# Nanobody substitutions against a YlxR domain-containing protein

The surface this nanobody covers is a largely helical patch, with an adjoining loop, on a YlxR domain-containing protein from Cyanobacteriota. It offers charged side chains alongside a tryptophan and other nonpolar residues.

Target sequence: MKNQRRCVACRQLAGKETFWRFVRLYPSHQVQLDQGMGRSAYLCPNPDCLRVAQKKNRLGHALRTSVPEELYQSLWQRLANPSEMTSPCGDVSESTTCSRSQPL

Starting nanobody: EVQLLESGGGEVQPGGSLRLSCAASGFTFPSYWMSWYRQAPGKQREWVSVIDREGNAQYAESVKGRFTISRDNAKNTLYLQMSSLRAEDTAVYYCVRVSSALTGHRWKIFYYWGQGTLVTVKP

All structures and binding effects described here are computed, not measured in a laboratory. Numbering is sequential along each chain and follows no antibody scheme. Each round makes a substitution in the best design so far and is judged against that design. Only improvements are carried forward.

## Round 1: D52W

The binder's D52, in CDR2, forms a salt bridge with target R51. How does D52W change affinity for the target?

It probably lowers it. No reliable pose emerges for the variant. Tryptophan removes the charge and adds bulk, and this round cannot separate those effects.

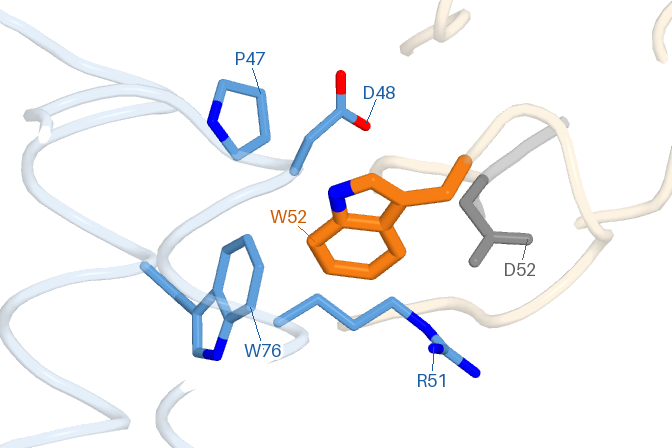
D52W, with the old side chain in gray, the new one in orange, and target P47, D48, R51 and W76 in blue. In every panel, a dashed line is a polar contact in that particular model; the text follows the consensus of the predictions, so the two can differ.

## Round 2: L102N

In CDR3, binder L102 rests against target T18. Does L102N cost us anything in binding?

Yes, predicted binding weakens. The variant cannot be placed with confidence, but a polar amide may be a poor replacement for leucine's nonpolar contact.

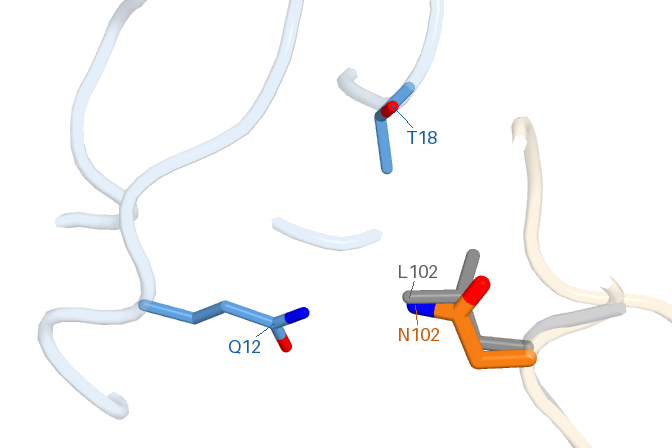
L102N laid onto the earlier design's pose, with target Q12 and T18.

## Round 3: Y111L

The binder's Y111, in CDR3, hydrogen-bonds to the backbone of target L79. Is Y111L a good or bad idea for binding?

A good idea: predicted affinity rises, and Y111L is carried forward. Leucine lies against target M85, the pose shifts, and binder I109 leaves target N46. A smaller, nonpolar side chain may let the loop settle more comfortably.

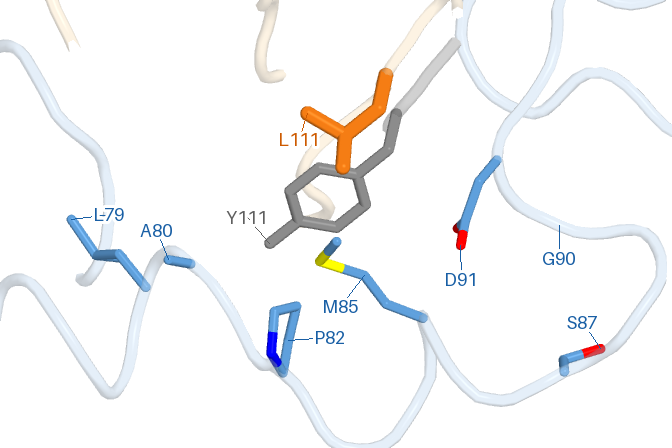
Y111L among target residues including L79, A80, P82 and M85.

## Round 4: D52W

With L111 in place, binder D52 still pairs with target R51. If we introduce D52W here, does binding go down?

Yes, it is predicted to drop sharply, leaving no dependable pose. The large indole ring may crowd the space beside target R51.

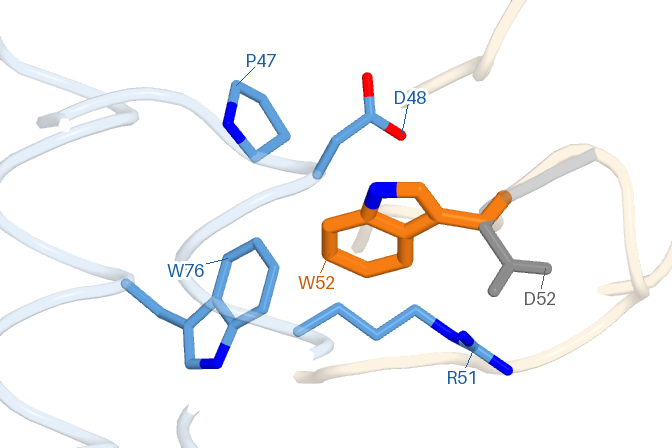
D52W overlaid on the earlier design's pose, with target P47, D48, R51 and W76.

## Round 5: T103I

The binder's T103, in CDR3, has no steady contact with the target. Is T103I enhancing, neutral or detrimental for affinity?

Strongly detrimental in the prediction, with no clear pose. The contacts do not explain this, though threonine might help shape the loop.

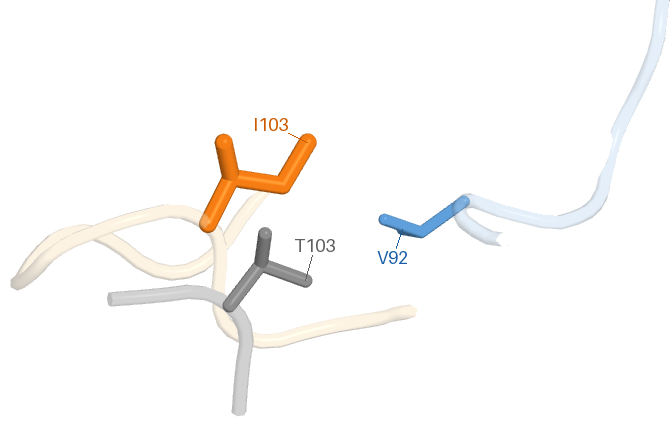
T103I shown with target V92.

## Round 6: W33Y

In CDR1, binder W33 sits against target P47, D48, R51 and W76 and hydrogen-bonds to D48. Before W33Y goes on the order sheet, does it hurt binding?

No, it is predicted to help greatly, and it is kept. Tyrosine retains target P47 and D48, hydrogen bond included, and trades R51 and W76 for L104. As the pose shifts, binder K108 meets target P88, binder I109 meets target M85, and binder L102 leaves target T18. The smaller ring probably fits better while still supplying a hydrogen-bond donor.

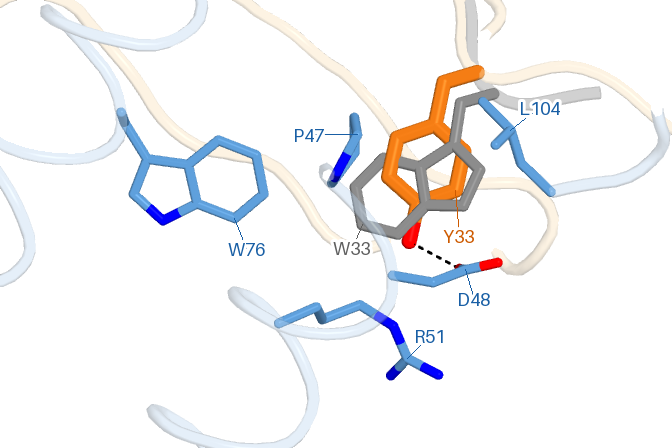
W33Y with target P47, D48, R51, W76 and L104.

## Round 7: D52W

The binder now carries Y33 and L111, and its D52 remains salt-bridged to target R51. What does D52W do to affinity in this setting?

It probably lowers it a great deal, and the pose is uncertain. Shrinking binder residue 33 apparently does not make room for tryptophan at 52.

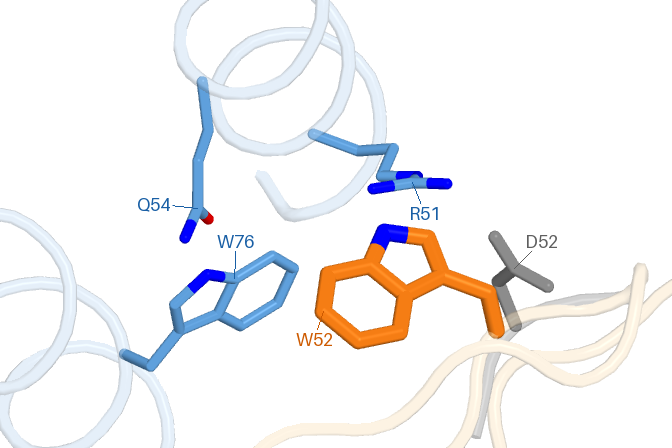
D52W beside target R51, Q54 and W76.

## Round 8: W107L

The binder's W107, in CDR3, covers target loop residues C44, P45 and N46. Is there a binding cost to W107L?

Yes, a heavy predicted cost, and no convincing complex forms. Leucine is also hydrophobic, but likely lacks the broad, flat face needed to cover this loop.

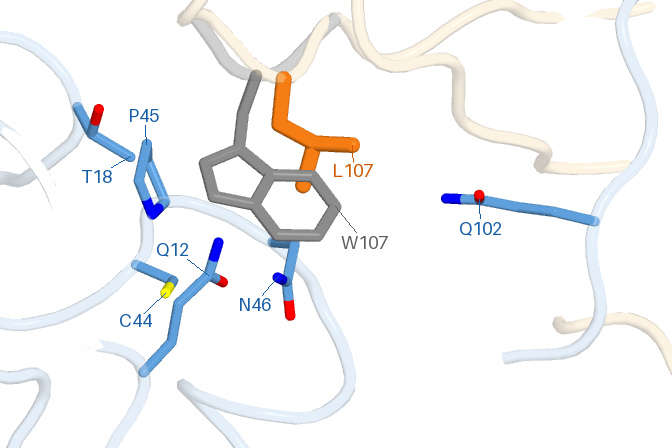
W107L laid onto the earlier design's pose, with target residues including C44, P45 and N46.

## Round 9: R97D

In CDR3, binder R97 only grazes target S99. Good idea or bad idea for binding: R97D?

A bad idea, as modelled binding falls steeply and the pose is unresolved. So faint a contact does not explain the loss; reversing the charge may disturb CDR3 itself.

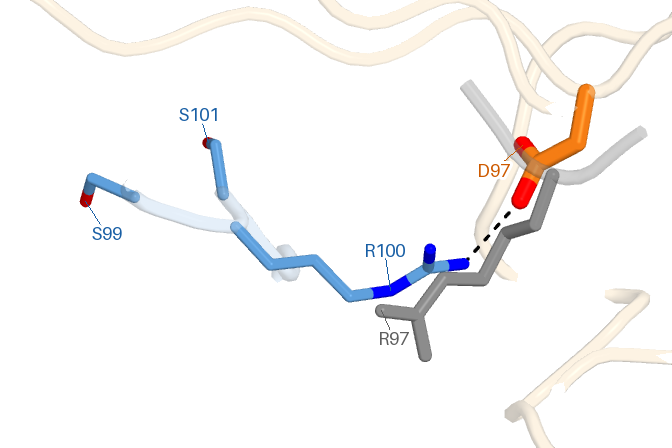
R97D with target S99, R100 and S101.

## Round 10: R97N

The same binder arginine, lightly touching target S99, now becomes a neutral amide. Does binding go down with R97N?

Yes, it is expected to drop substantially, again without a reliable pose. Negative charge alone therefore cannot account for both results, and arginine's length or positive charge may be what matters.

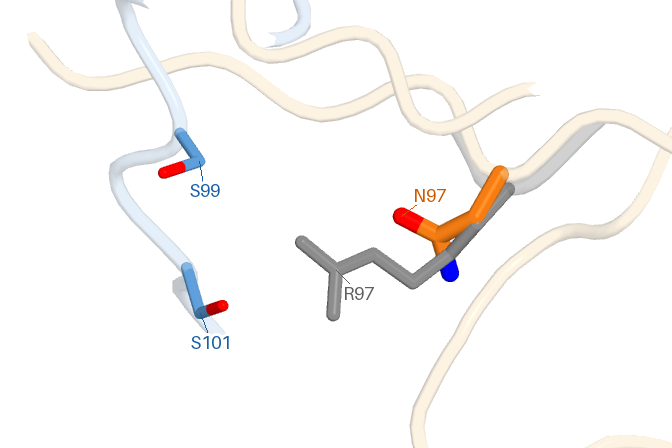
R97N placed on the earlier design's pose, with target S99 and S101.

## Round 11: L111I

In the best design so far, binder L111 just brushes target S95 and T96. Would you class L111I as enhancing, neutral or detrimental?

Severely detrimental to predicted affinity, with no trustworthy placement. The light contacts offer little explanation, but isoleucine branches closer to the backbone, which may strain the loop.

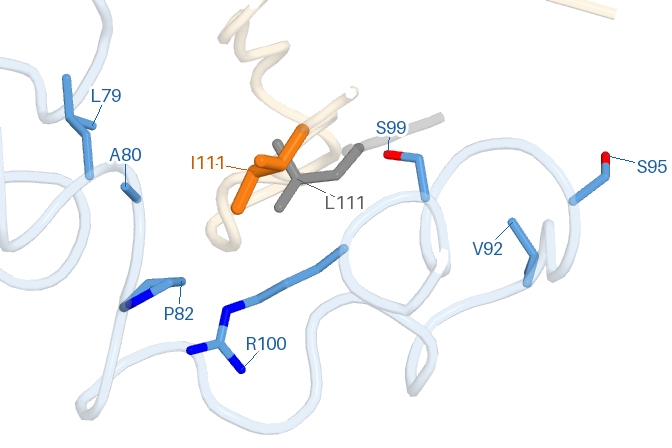
L111I with target residues including L79, P82, S95 and S99.

## Round 12: I109D

The binder's I109, in CDR3, leans on target M85. Before we order I109D, will it hurt binding?

Yes, computed binding suffers badly, and no firm pose is found. A carboxylate is probably costly to bury against a nonpolar surface such as methionine.

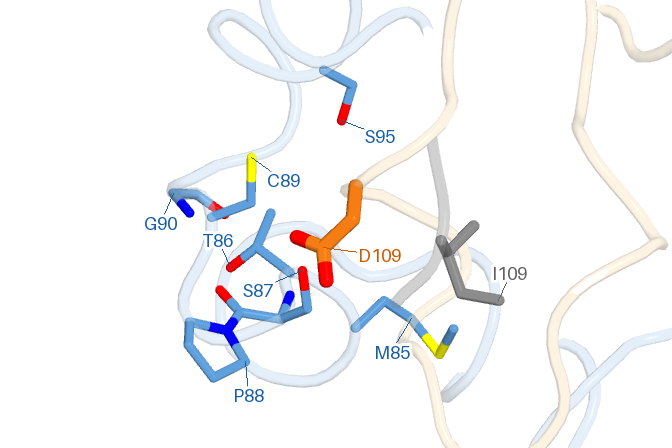
I109D overlaid on the earlier design's pose, with target residues including M85, S87 and P88.

## Round 13: Y32F

In CDR1, binder Y32 makes no lasting target contact. How does Y32F change affinity?

It probably leaves it about the same, so Y32 stays. Phenylalanine touches target P103 in a shifted pose. Binder I109 and L111 reach target P82 and binder W113 reaches target M85, while binder K108 and I109 release target P88 and M85, respectively. These gains and losses may cancel.

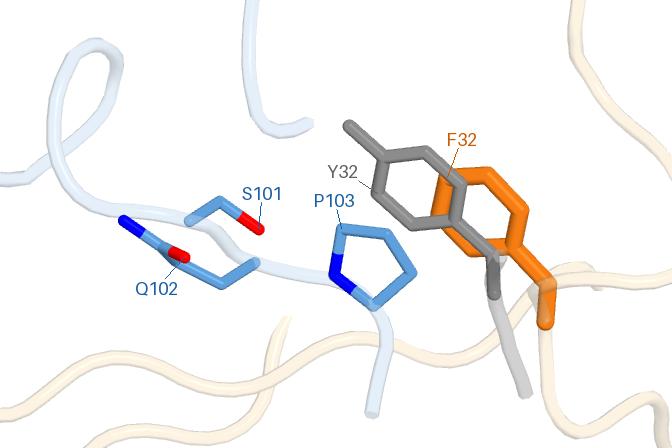
Y32F with target S101, Q102 and P103.

## Round 14: L111W

Binder L111 has only glancing contact with target S95 and T96. Does L111W cost us any binding?

Yes, much of the predicted binding is lost, along with any confidence in the pose. Since tyrosine also trails leucine, this position seems poorly suited to large aromatic rings.

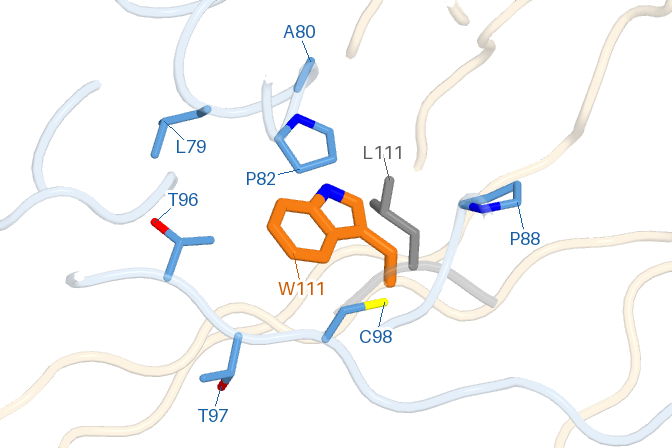
L111W with target residues including L79, P82, P88 and T96.

## Round 15: Y33H

Binder Y33 contacts target P47, D48 and L104 and hydrogen-bonds to D48. Is Y33H a good or bad move for binding?

A bad one, with a large predicted drop. Histidine keeps target P47 and the hydrogen bond but no longer nestles against D48 or L104. The pose shifts, bringing binder L111 to target P82 and parting binder K108 from target P88. The small ring may fill the site too poorly.

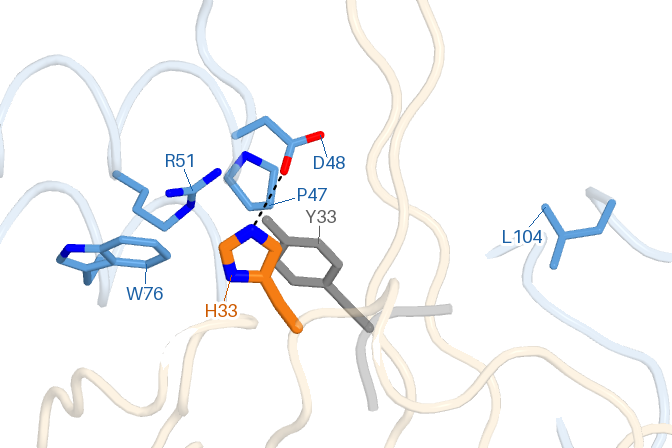
Y33H beside target P47, D48, R51, W76 and L104.

## Round 16: S99T

The binder's own S99, in CDR3, skims target S101, Q102 and L104. If we introduce S99T, does binding fall?

No, it is predicted to hold roughly steady, and serine stays. Threonine has no stable target contact, and the shifted pose separates binder K108 from target P88. Those contacts appear to contribute little.

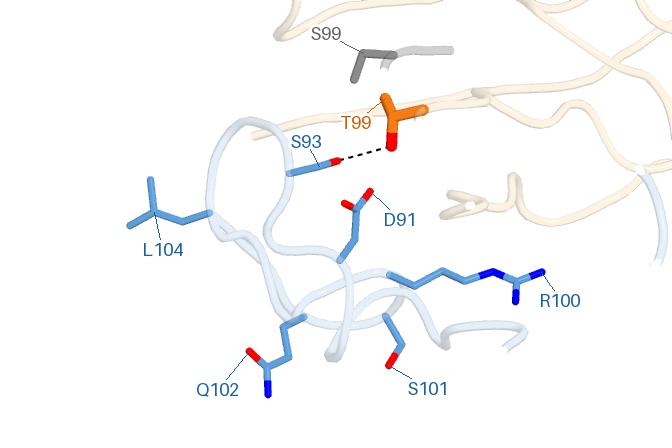
S99T with target residues including S101, Q102 and L104.

## Round 17: D52S

Binder D52 holds its salt bridge to target R51. Is the effect of D52S enhancing, neutral or detrimental?

Enhancing for predicted affinity, and D52S is carried forward. The pose shifts, and serine makes only faint contact with target R51. The salt bridge thus seems dispensable, which points to bulk as tryptophan's problem. A small, neutral side chain may also be easier to bury than aspartate.

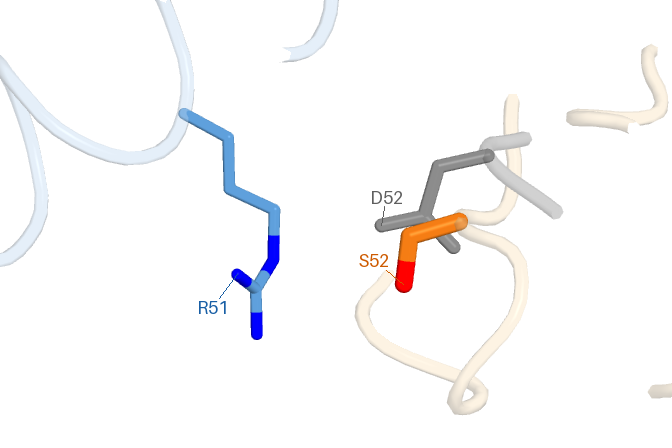
D52S beside target R51.

## Round 18: Y33W

With S52 in place, binder Y33 rests on target P47 and D48 and hydrogen-bonds to D48. Before Y33W is ordered, does restoring tryptophan hurt binding?

Yes, predicted binding suffers greatly, and no reliable pose remains. As in round 6, the larger ring seems to fit less well.

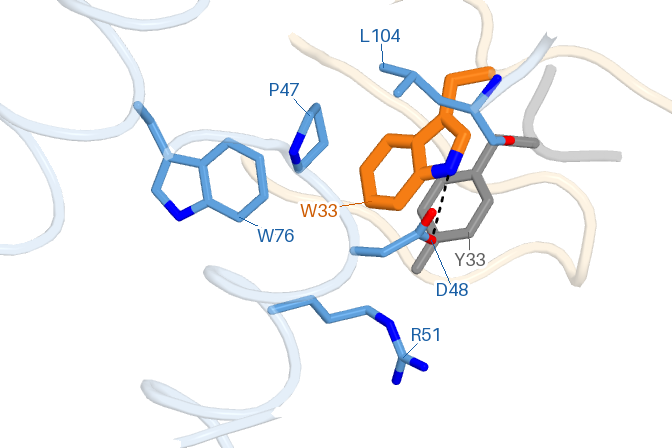
Y33W with target P47, D48, R51, W76 and L104.

## The design with W33Y, D52S and Y111L

The best design overall comes from round 17. It is predicted to bind far better than the start, and its interface is modelled with confidence.

Final sequence: EVQLLESGGGEVQPGGSLRLSCAASGFTFPSYYMSWYRQAPGKQREWVSVISREGNAQYAESVKGRFTISRDNAKNTLYLQMSSLRAEDTAVYYCVRVSSALTGHRWKIFLYWGQGTLVTVKP

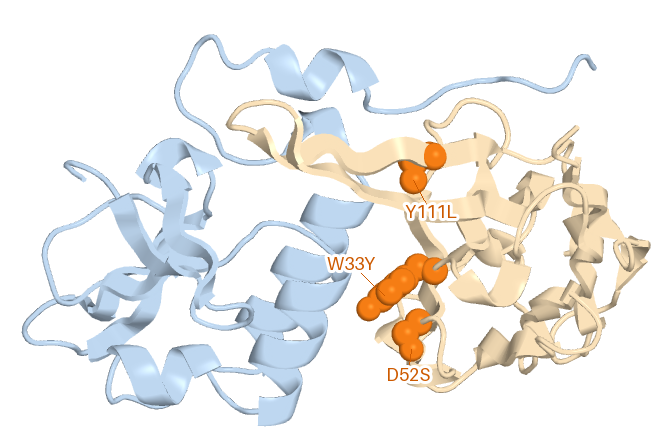
The whole final complex, with the target in pale blue, the binder in pale orange, and the side chains from W33Y, D52S and Y111L as orange spheres.

## What this target wants from a binder

The predictions favor aromatic rings matched to their sites: tyrosine at binder position 33, against target P47 and hydrogen-bonded to D48, and tryptophan at 107, over target C44, P45 and N46. Beside target R51, they favor a small serine at binder position 52. Nonpolar I109 and L111 in CDR3 suit target P82, with L111 also forming a backbone hydrogen bond to target S99.

Other modelled contacts go untested. Binder Y37, W47, V50 and Q58 together cover target W76 and A80, binder R53 pairs with target D48, and binder N56 hydrogen-bonds to target R51.

In the binder, the predictions argue against tryptophan or histidine at 33, bulk at 52, asparagine at 102, leucine at 107, negative charge at 109, and isoleucine or large aromatics at 111. They also favor keeping R97 and T103, whose tested replacements are costly even though these residues hardly meet the target.